# Editing an antibody Fv against nucleoid-associated protein CR997_11210

The target was nucleoid-associated protein CR997_11210 from an Acidobacteriota bacterium.

Target sequence: MDLQALMAQAKNMQNDMKENLSKMAIRARSGGGMVEVVINGHKELTQIEISDEALKDPEMLPDLILAAVNVAYAEVESRVKDQFMGSLGGLDLSAISNMFKGS

Starting Fv, numbered sequentially along each chain: VH: QVQLQQSGTELKKPGASVKISCKATGYTKTKVWFQWIKQRPGHGLEWIGEIFLQNGLTNYNENFKGKATFTANTSSNTVYMQLSSLTSEDSAVYYCAREKLGISMIYWGQGTLVTVSA VL: DIVMTQSQKFMSTSVGDRVSVTCKASQNIDNKLAWYQEKPGQSPKTLIYSLSKRASGVPDRFTGSASGTDFTLTITNVQSEDLAEYFCQQQLRIPYTFGGGTKLEIK

Backbone model:
């Protein structure tokens, strides 16, 4: 009884974690906002936005994209870590403790 | 040149929900972020979150998760915020704002007053 | 969260004066700071973005500057229409937090 409830809660937490990571929208910019990318918690780039000004400089544009992507990757690890710690806060530790007491 | 038109004043009872709209007109793009901001007298401005009009991608202030839900209708250049389980703490003026790439929150709506009273 | 502090809630000045509205960030926010003006009965208006860039139509008597995490909106030659509340906002990391505001009164 208690074990099934705990396993269901853990599965729900795992599913919530996966869904939350896919919904994360980490915005990263380069060139003072000339390029913006969005990366999710699964490290998938989901958007690239390029200003008209950036489009006028084709030699600089690849460097701006690379810079924005590198900023995105640097941010995602911190943001995923914060999200994971928040998910642990949702876990019912009292239910786990009761299960190990053999109730 | 871009103008943001918000829906009108709302008078609600505790426990109800409200949905506020924000429509962009003028020269508009769909690949833009919209911001939602709350203003209560004496509490200044609070950032509620943001939505990308084209695909509905959202970011929320943690303090408003479960309270606010954003949606978008790309074809009408309109974004929405729903506030659920209203209390007196939700009585405020709510603003939408639109970014221009490289310039955050450059266009502001006129505000929507929500009053929650029994 | 990044805390933005505007320690002066009220300031009083006269037409023609120079006034400085200050804002402190709890950590480094690079140049990701904006200033807003809210006149009585009006919605907020963006004055300054990216620390020091004026939005379209904003007079050059409004300037933004920084020293570390201390940010300043300077208004020179204050005009009667500058009667407003002024807010700073950091735009580096969500939630994009605002300062508590500074009400400027014109004598």
């Amino acid at each position: 009884m208690d074990l099934q409830a705990l396993m269901a809660q853990a599965k729900n937490m795992q599913n919530d974690m996966k869904e939350n990571l896919s919904k994360m929208a980490i915005r990263a910019r380069s060139g003072g906002g000339m390029v913006e990318v969005v990366i999710n918690g699964h490290k998938e780039l989901t958007q690239i936005e390029i200003s008209d000004e950036a489009l006028k400089d084709p030699e600089m544009l690849p460097d701006l994209i690379l810079a924005a992507v590198n900023v995105a990757y640097a941010e995602v690890e911190s943001r995923v870590k914060d999200q994971f710690m928040g998910s642990l806060g949702g876990l019912d530790l009292s239910a786990i403790s009761n299960m190990f007491k053999g109730s | 040149q871009v103008q943001l038109q918000q829906s009108g004043t709302e008078l609600k009872k505790p426990g109800a929900s409200v949905k506020i709209s924000c429509k962009a007109t003028g020269y508009t793009k769909t690949k833009v972020w919209f911001q939602w901001i709350k203003q209560r007298p004496g509490h200044g401005l609070e950032w509620i979150g943001e939505i990308f009009l084209q695909n509905g991608l959202t970011n929320y202030n943690e303090n408003f998760k479960g309270k606010a839900t954003f949606t978008a209708n790309t074809s009408s250049n309109t974004v929405y915020m729903q506030l659920s389980s209203l209390t007196s703490e939700d009585s405020a003026v709510y603003y939408c704002a639109r970014e221009k790439l490289g310039i955050s929150m450059i266009y502001w709506g006129q505000g929507t007053l929500v009053t929650v009273s029994a | 969260d990044i805390v933005m502090t505007q320690s002066q809630k009220f300031m009083s000045t006269s037409v023609g004066d120079r006034v400085s509205v200050t804002c402190k960030a709890s950590q480094n926010i690079d140049n990701k700071l904006a200033w807003y003006q809210e006149k009585p009965g009006q919605s907020p208006k963006t004055l300054i973005y990216s620390l020091s860039k004026r939005a379209s139509g904003v007079p050059d008597r409004f300037t933004g500057s920084a020293s570390g995490t201390d940010f300043t909106l300077t208004i020179t030659n204050v005009q009667s229409e500058d009667l407003a509340e002024y807010f700073c906002q950091q735009q580096l990391r969500i939630p994009y937090t605002f300062g508590g505001g500074t009400k400027l009164e014109i004598k």

All structures and binding effects described here were computed, not observed in experiments.

## Trial 1: VH F52G + L101P

We begin with VH F52G + L101P, which gave a predicted loss against the starting design. In CDR-H2, F52 had rested against target strand residues Q47 and E49, and glycine kept no steady contact. In CDR-H3, L101 had covered target E49, I50 and S51, whereas proline only grazed E49. VH W33 also lost its hydrogen bond to target E36. New contacts elsewhere apparently could not repay the missing packing, and the starting design remained the current lead.

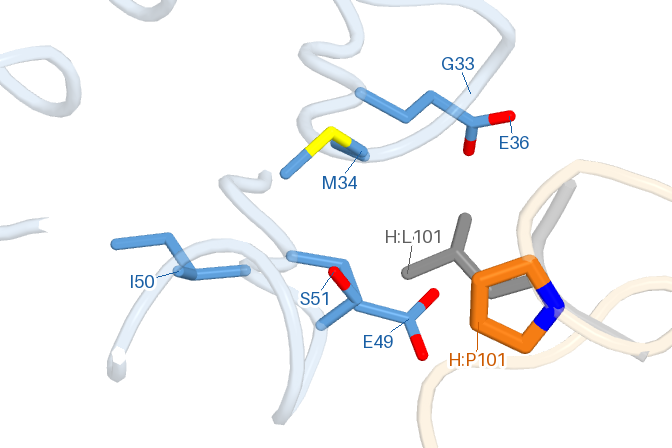
VH L101P near target E49, I50 and S51, with the old side chain gray, the new one orange and target residues blue. Here and below, any dashes link polar atoms that lie close in one sampled model; the text counts only contacts that most of the models share.

## Trial 2: VH L57I + E99M

The calculation strongly disfavored VH L57I + E99M, and could not place the antibody reliably. L57 had leaned on target A25, while E99 in CDR-H3 had formed salt bridges with target R27 and R29. Methionine cannot balance those positive charges, which seemed the likelier problem, although isoleucine's different branching may also have mattered.

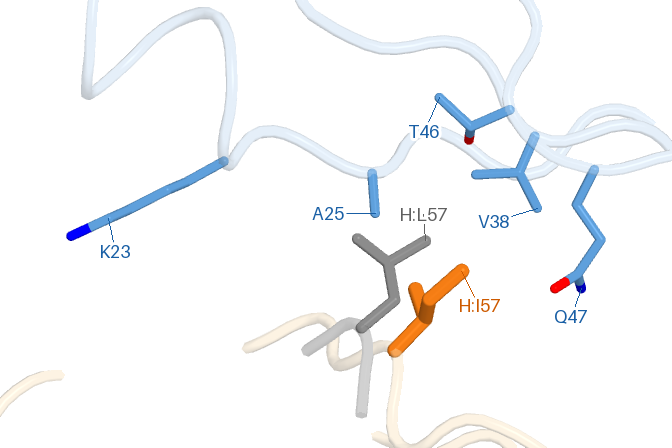
VH L57I near target K23, A25 and Q47.

## Trial 3: VH K31H + VL Q91D

VH K31H + VL Q91D left predicted binding essentially unchanged. Histidine kept the CDR-H1 lysine's packing against target E49 and added a hydrogen bond, while VH L101 slipped off target S51. Neither residue at VL 91 held the target steadily. So an extra hydrogen bond did not guarantee progress, and the current lead stood.

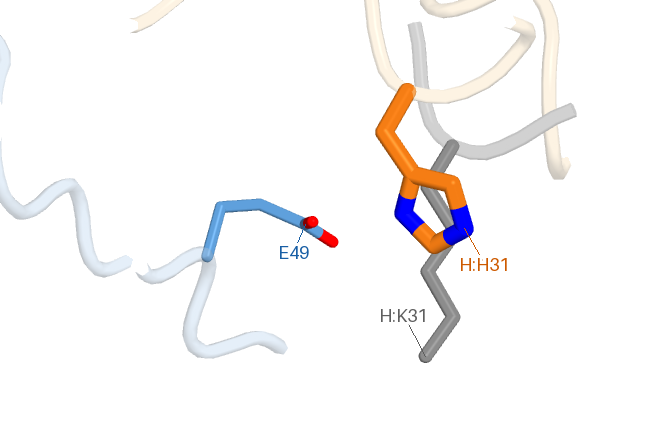
VH K31H beside target E49.

## Trial 4: VH Q35E + VL R93S

Next came VH Q35E + VL R93S, a predicted loss. Glutamate turned a glancing contact with target R27 into a salt bridge. But serine in CDR-L3 gave up the arginine's salt bridge to E75, on a target helix. Perhaps the trade was poor because R27 already had acidic partners in VH E50 and E99.

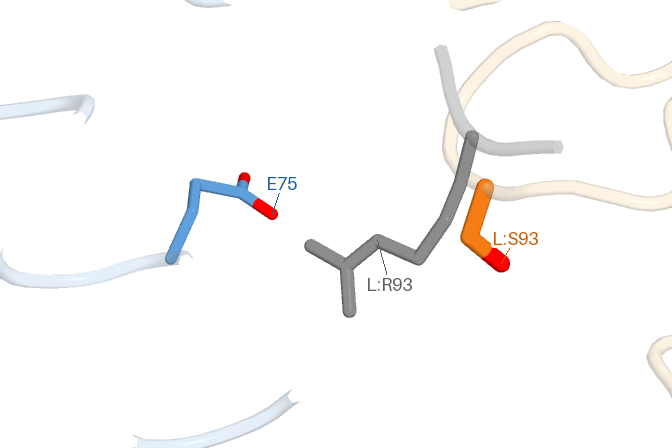
VL R93S near target E75.

## Trial 5: VH W33A + E99N

VH W33A + E99N produced a large predicted loss, with no dependable binding pose. Think of what tryptophan offers: a broad ring, which had lain against target R27, and an NH group suited to its hydrogen bond with target E36. Alanine has neither. Asparagine also removed the charge facing target R27 and R29, so either edit could have been responsible.

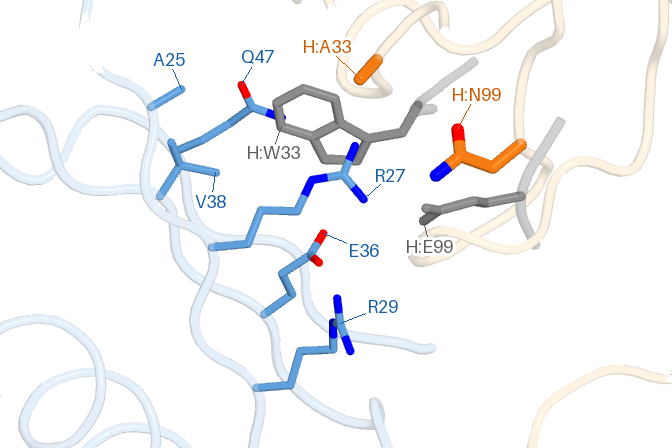
VH W33A + E99N near target R27, R29 and E36.

## Trial 6: VH T58I + I103T

VH T58I + I103T was favored by the calculation and became the current lead. Position 58 only brushed target K23 and A25, before and after. At 103, isoleucine had made no steady contact, and threonine lightly touched target R29, G32 and G33. Elsewhere, VH K29 gained a salt bridge to target D52, and VH L101 left target S51. The edited residues' own contacts explained little, so the benefit may have been indirect.

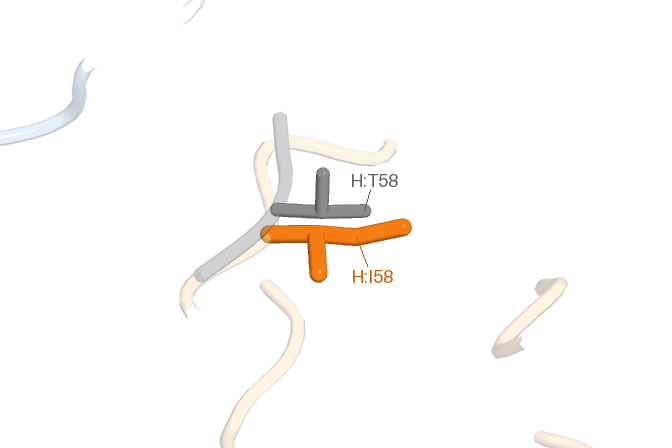
VH T58I, with no target residue close enough to be drawn.

## Trial 7: VH F52W + I58V

With VH F52W + I58V, the prediction was about level with the current lead, and the edits were not kept. Tryptophan preserved the packing on target Q47 and E49 and added a hydrogen bond to Q47. Valine lost the faint contacts with target K23 and A25. Position 52 therefore seemed to have room for a larger aromatic ring.

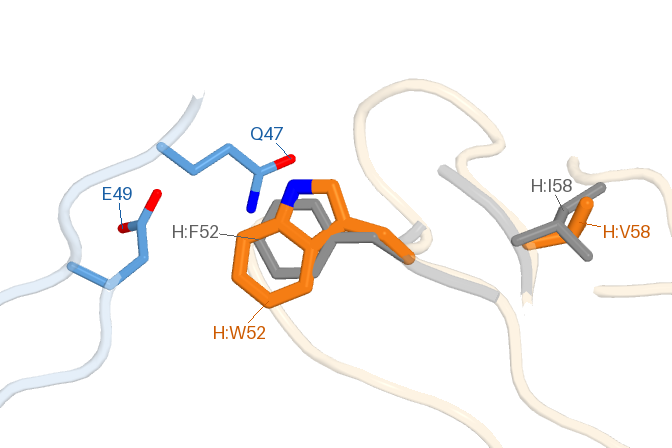
VH F52W + I58V, with target Q47 and E49.

## Trial 8: VH N55M + VL I94F

A large predicted loss followed VH N55M + VL I94F. In CDR-H2, methionine replaced asparagine's hydrogen bond to target Q47 with plain packing. In CDR-L3, position 94 went from grazing target R79 to pressing against it, with a backbone hydrogen bond. Q47 may have needed its polar partner, or the ring may have fitted awkwardly. The contacts alone did not account for so large a drop.

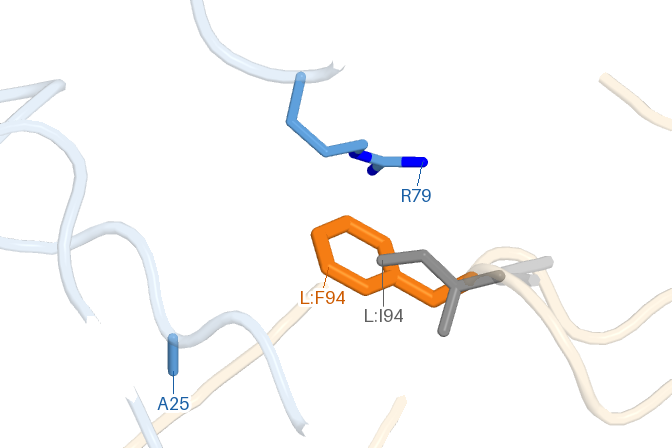
VL I94F near target A25 and R79.

## Trial 9: VH K31L + E50M

VH K31L + E50M was heavily disfavored by the calculation, which found no convincing pose. K31 had lain against target E49, and E50 in CDR-H2 had formed a salt bridge with target R27. Notice that both edits put a hydrophobic side chain where a charge had faced its opposite. That plausibly explained the loss, though their shares could not be separated.

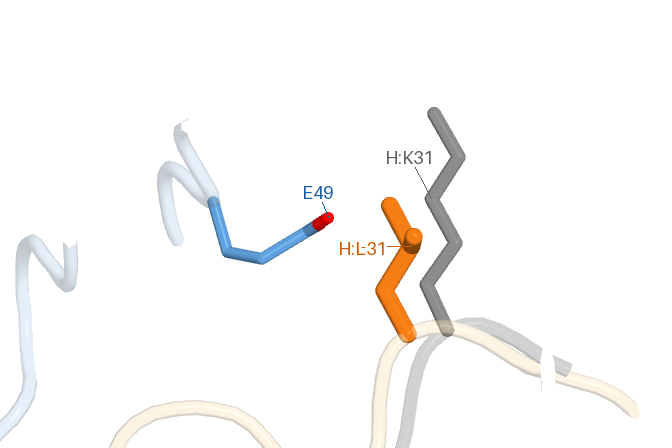
VH K31L laid onto the earlier design's pose, beside target E49.

## Trial 10: VH W33V + E99N

VH W33V + E99N brought a steep predicted loss, again without a trustworthy pose. Valine is bulkier than the alanine of trial 5, but it offers no ring for target R27 and no side-chain hydrogen bond for target E36. With the charge at 99 also gone, the two effects remained entangled.

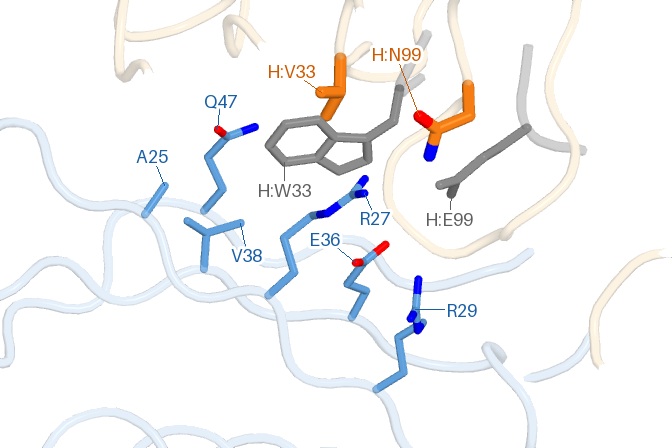
VH W33V + E99N near target R27, R29 and E36.

## Trial 11: VH W33A + T103I

For VH W33A + T103I, the predicted loss was large and the pose could not be established. This time VH E99 was intact. Reverting 103 replaced a threonine that only skimmed target R29, G32 and G33 with an isoleucine the starting design had accommodated. Suspicion thus fell mainly on losing tryptophan's hold on target R27 and E36.

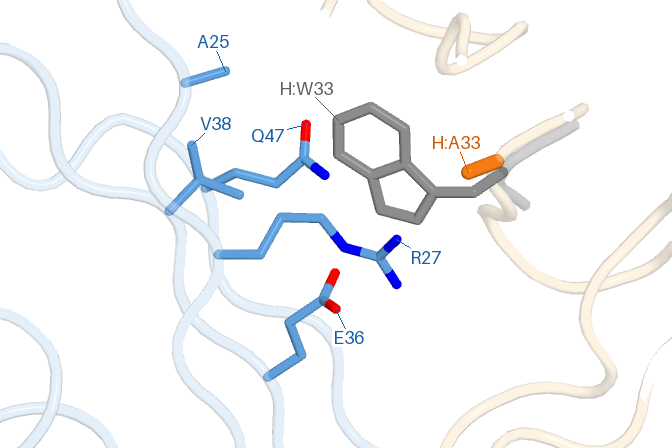
VH W33A laid onto the earlier design's pose, near target R27 and E36.

## Trial 12: VH K31S + F52M

The calculation strongly disfavored VH K31S + F52M. Serine still packed against target E49 and added a hydrogen bond. Methionine, however, lost the ring's contact with E49 and scarcely reached target Q47, while VH L57 came away from target A25. Alongside trials 1 and 7, this suggested that position 52 needed a flat aromatic surface, though losing the charge at 31 may have contributed.

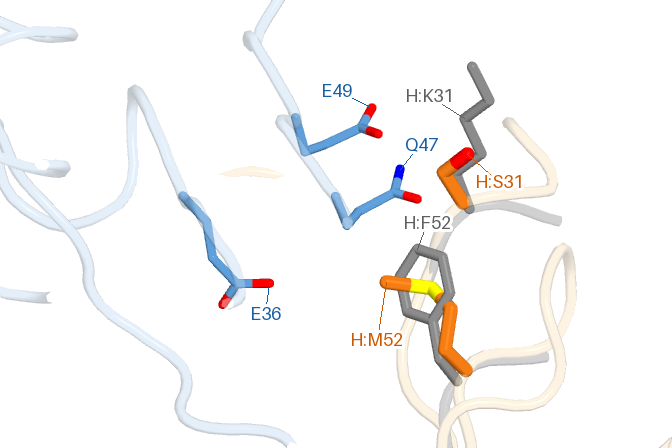
VH K31S + F52M near target E36, Q47 and E49.

## Trial 13: VH W33V + G102A

VH W33V + G102A led to a large predicted loss. Valine made no steady contact, and the antibody shifted on the target. Position 102, previously just skirting target G32, G33, M34 and S51, now packed on E49 and S51 and made a backbone hydrogen bond to E36. VH F52 moved from target Q47 and E49 to A25, R27 and V38, and the bridge from VH K29 to target D52 broke. W33 may have been holding the original arrangement in place.

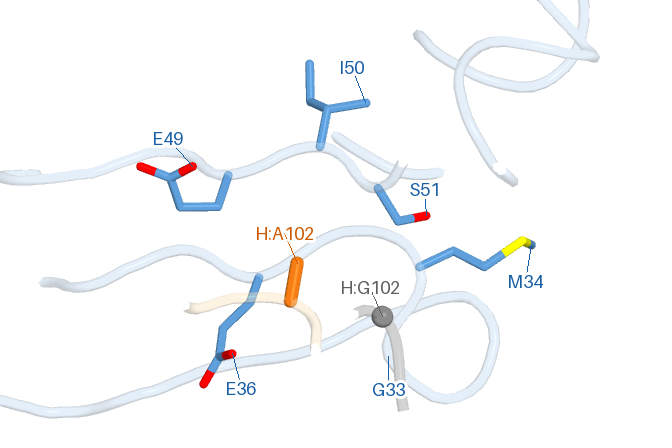
VH G102A near target E36, E49 and S51.

## Trial 14: VH T103I + VL R93S

VH T103I + VL R93S came out as a predicted loss. In the current lead, VL R93 had bridged to target E75, hydrogen-bonded to S78 and packed against R79 despite their like charges. Serine kept none of this. Isoleucine lost threonine's light contacts, and VH N59 stopped packing on target A25, though VH L101 settled against target E49, I50 and S51. As in trial 4, losing the helix contact was a plausible cost, but the reversal at 103 could also have counted.

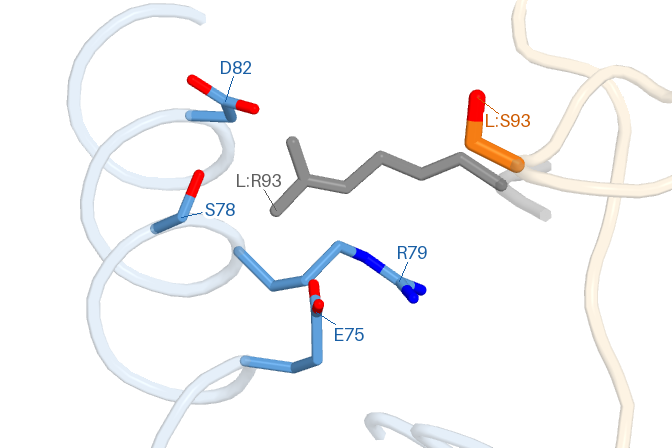
VL R93S near target E75, S78 and R79.

## Trial 15: VH K31R + T103L

VH K31R + T103L delivered a predicted gain and became the current lead. Arginine kept the packing on target E49 and added a salt bridge, which suits its long reach and broad charged tip. Leucine packed against target R27 and R29, probably using their hydrocarbon stems. R29 lost its bridge to VH E99, but gained a backbone hydrogen bond from VL Q91 and packing with VL K32, despite the like charge. Either edit, or both, could have supplied the gain.

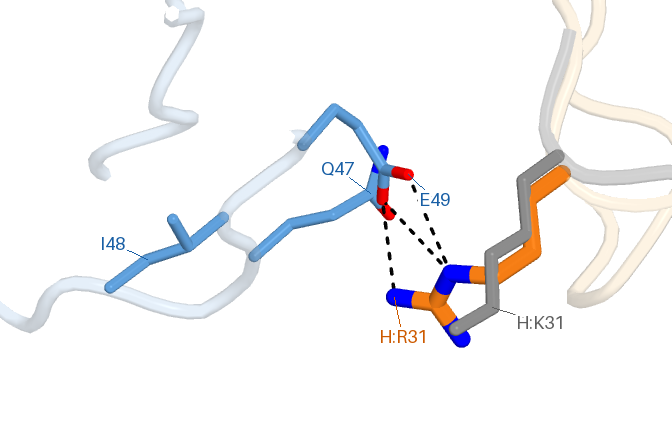
VH K31R near target Q47, I48 and E49.

## The resulting design

The best design overall came from trial 15 and differed from the start by VH K31R + T58I + I103L. It showed a large predicted gain over the start, with moderate confidence in the modelled interface.

Final Fv: VH: QVQLQQSGTELKKPGASVKISCKATGYTKTRVWFQWIKQRPGHGLEWIGEIFLQNGLINYNENFKGKATFTANTSSNTVYMQLSSLTSEDSAVYYCAREKLGLSMIYWGQGTLVTVSA VL: DIVMTQSQKFMSTSVGDRVSVTCKASQNIDNKLAWYQEKPGQSPKTLIYSLSKRASGVPDRFTGSASGTDFTLTITNVQSEDLAEYFCQQQLRIPYTFGGGTKLEIK

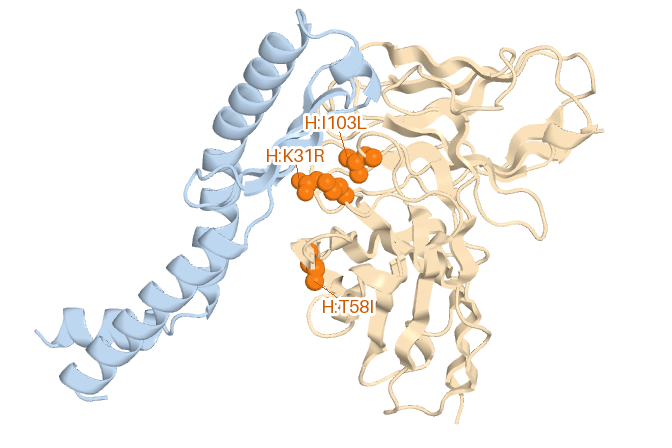
The final complex, with the target pale blue, the binder pale orange and side chains that differ from the start as orange spheres.

## What this target wants

So what should we take away? Because edits came in pairs, individual preferences remained inferences. Around target R27, R29 and E36, the predictions favored an aromatic ring combined with negative charge: tryptophan at VH 33 and glutamates at VH 50 and 99, with leucine at VH 103 against the arginines.

At target Q47 and E49, they favored an aromatic residue at VH 52, a hydrogen-bonding asparagine at VH 55 and arginine at VH 31. Toward the edges, the best design paired VL R93 with target E75 and VH K29 with target D52, while VH L57 and N59 held target A25.

The predictions argued against shrinking VH W33, removing the ring at VH 52, neutralizing VH E50 or E99, and shortening VL R93 to serine. New contacts elsewhere did not rescue any design that gave these up.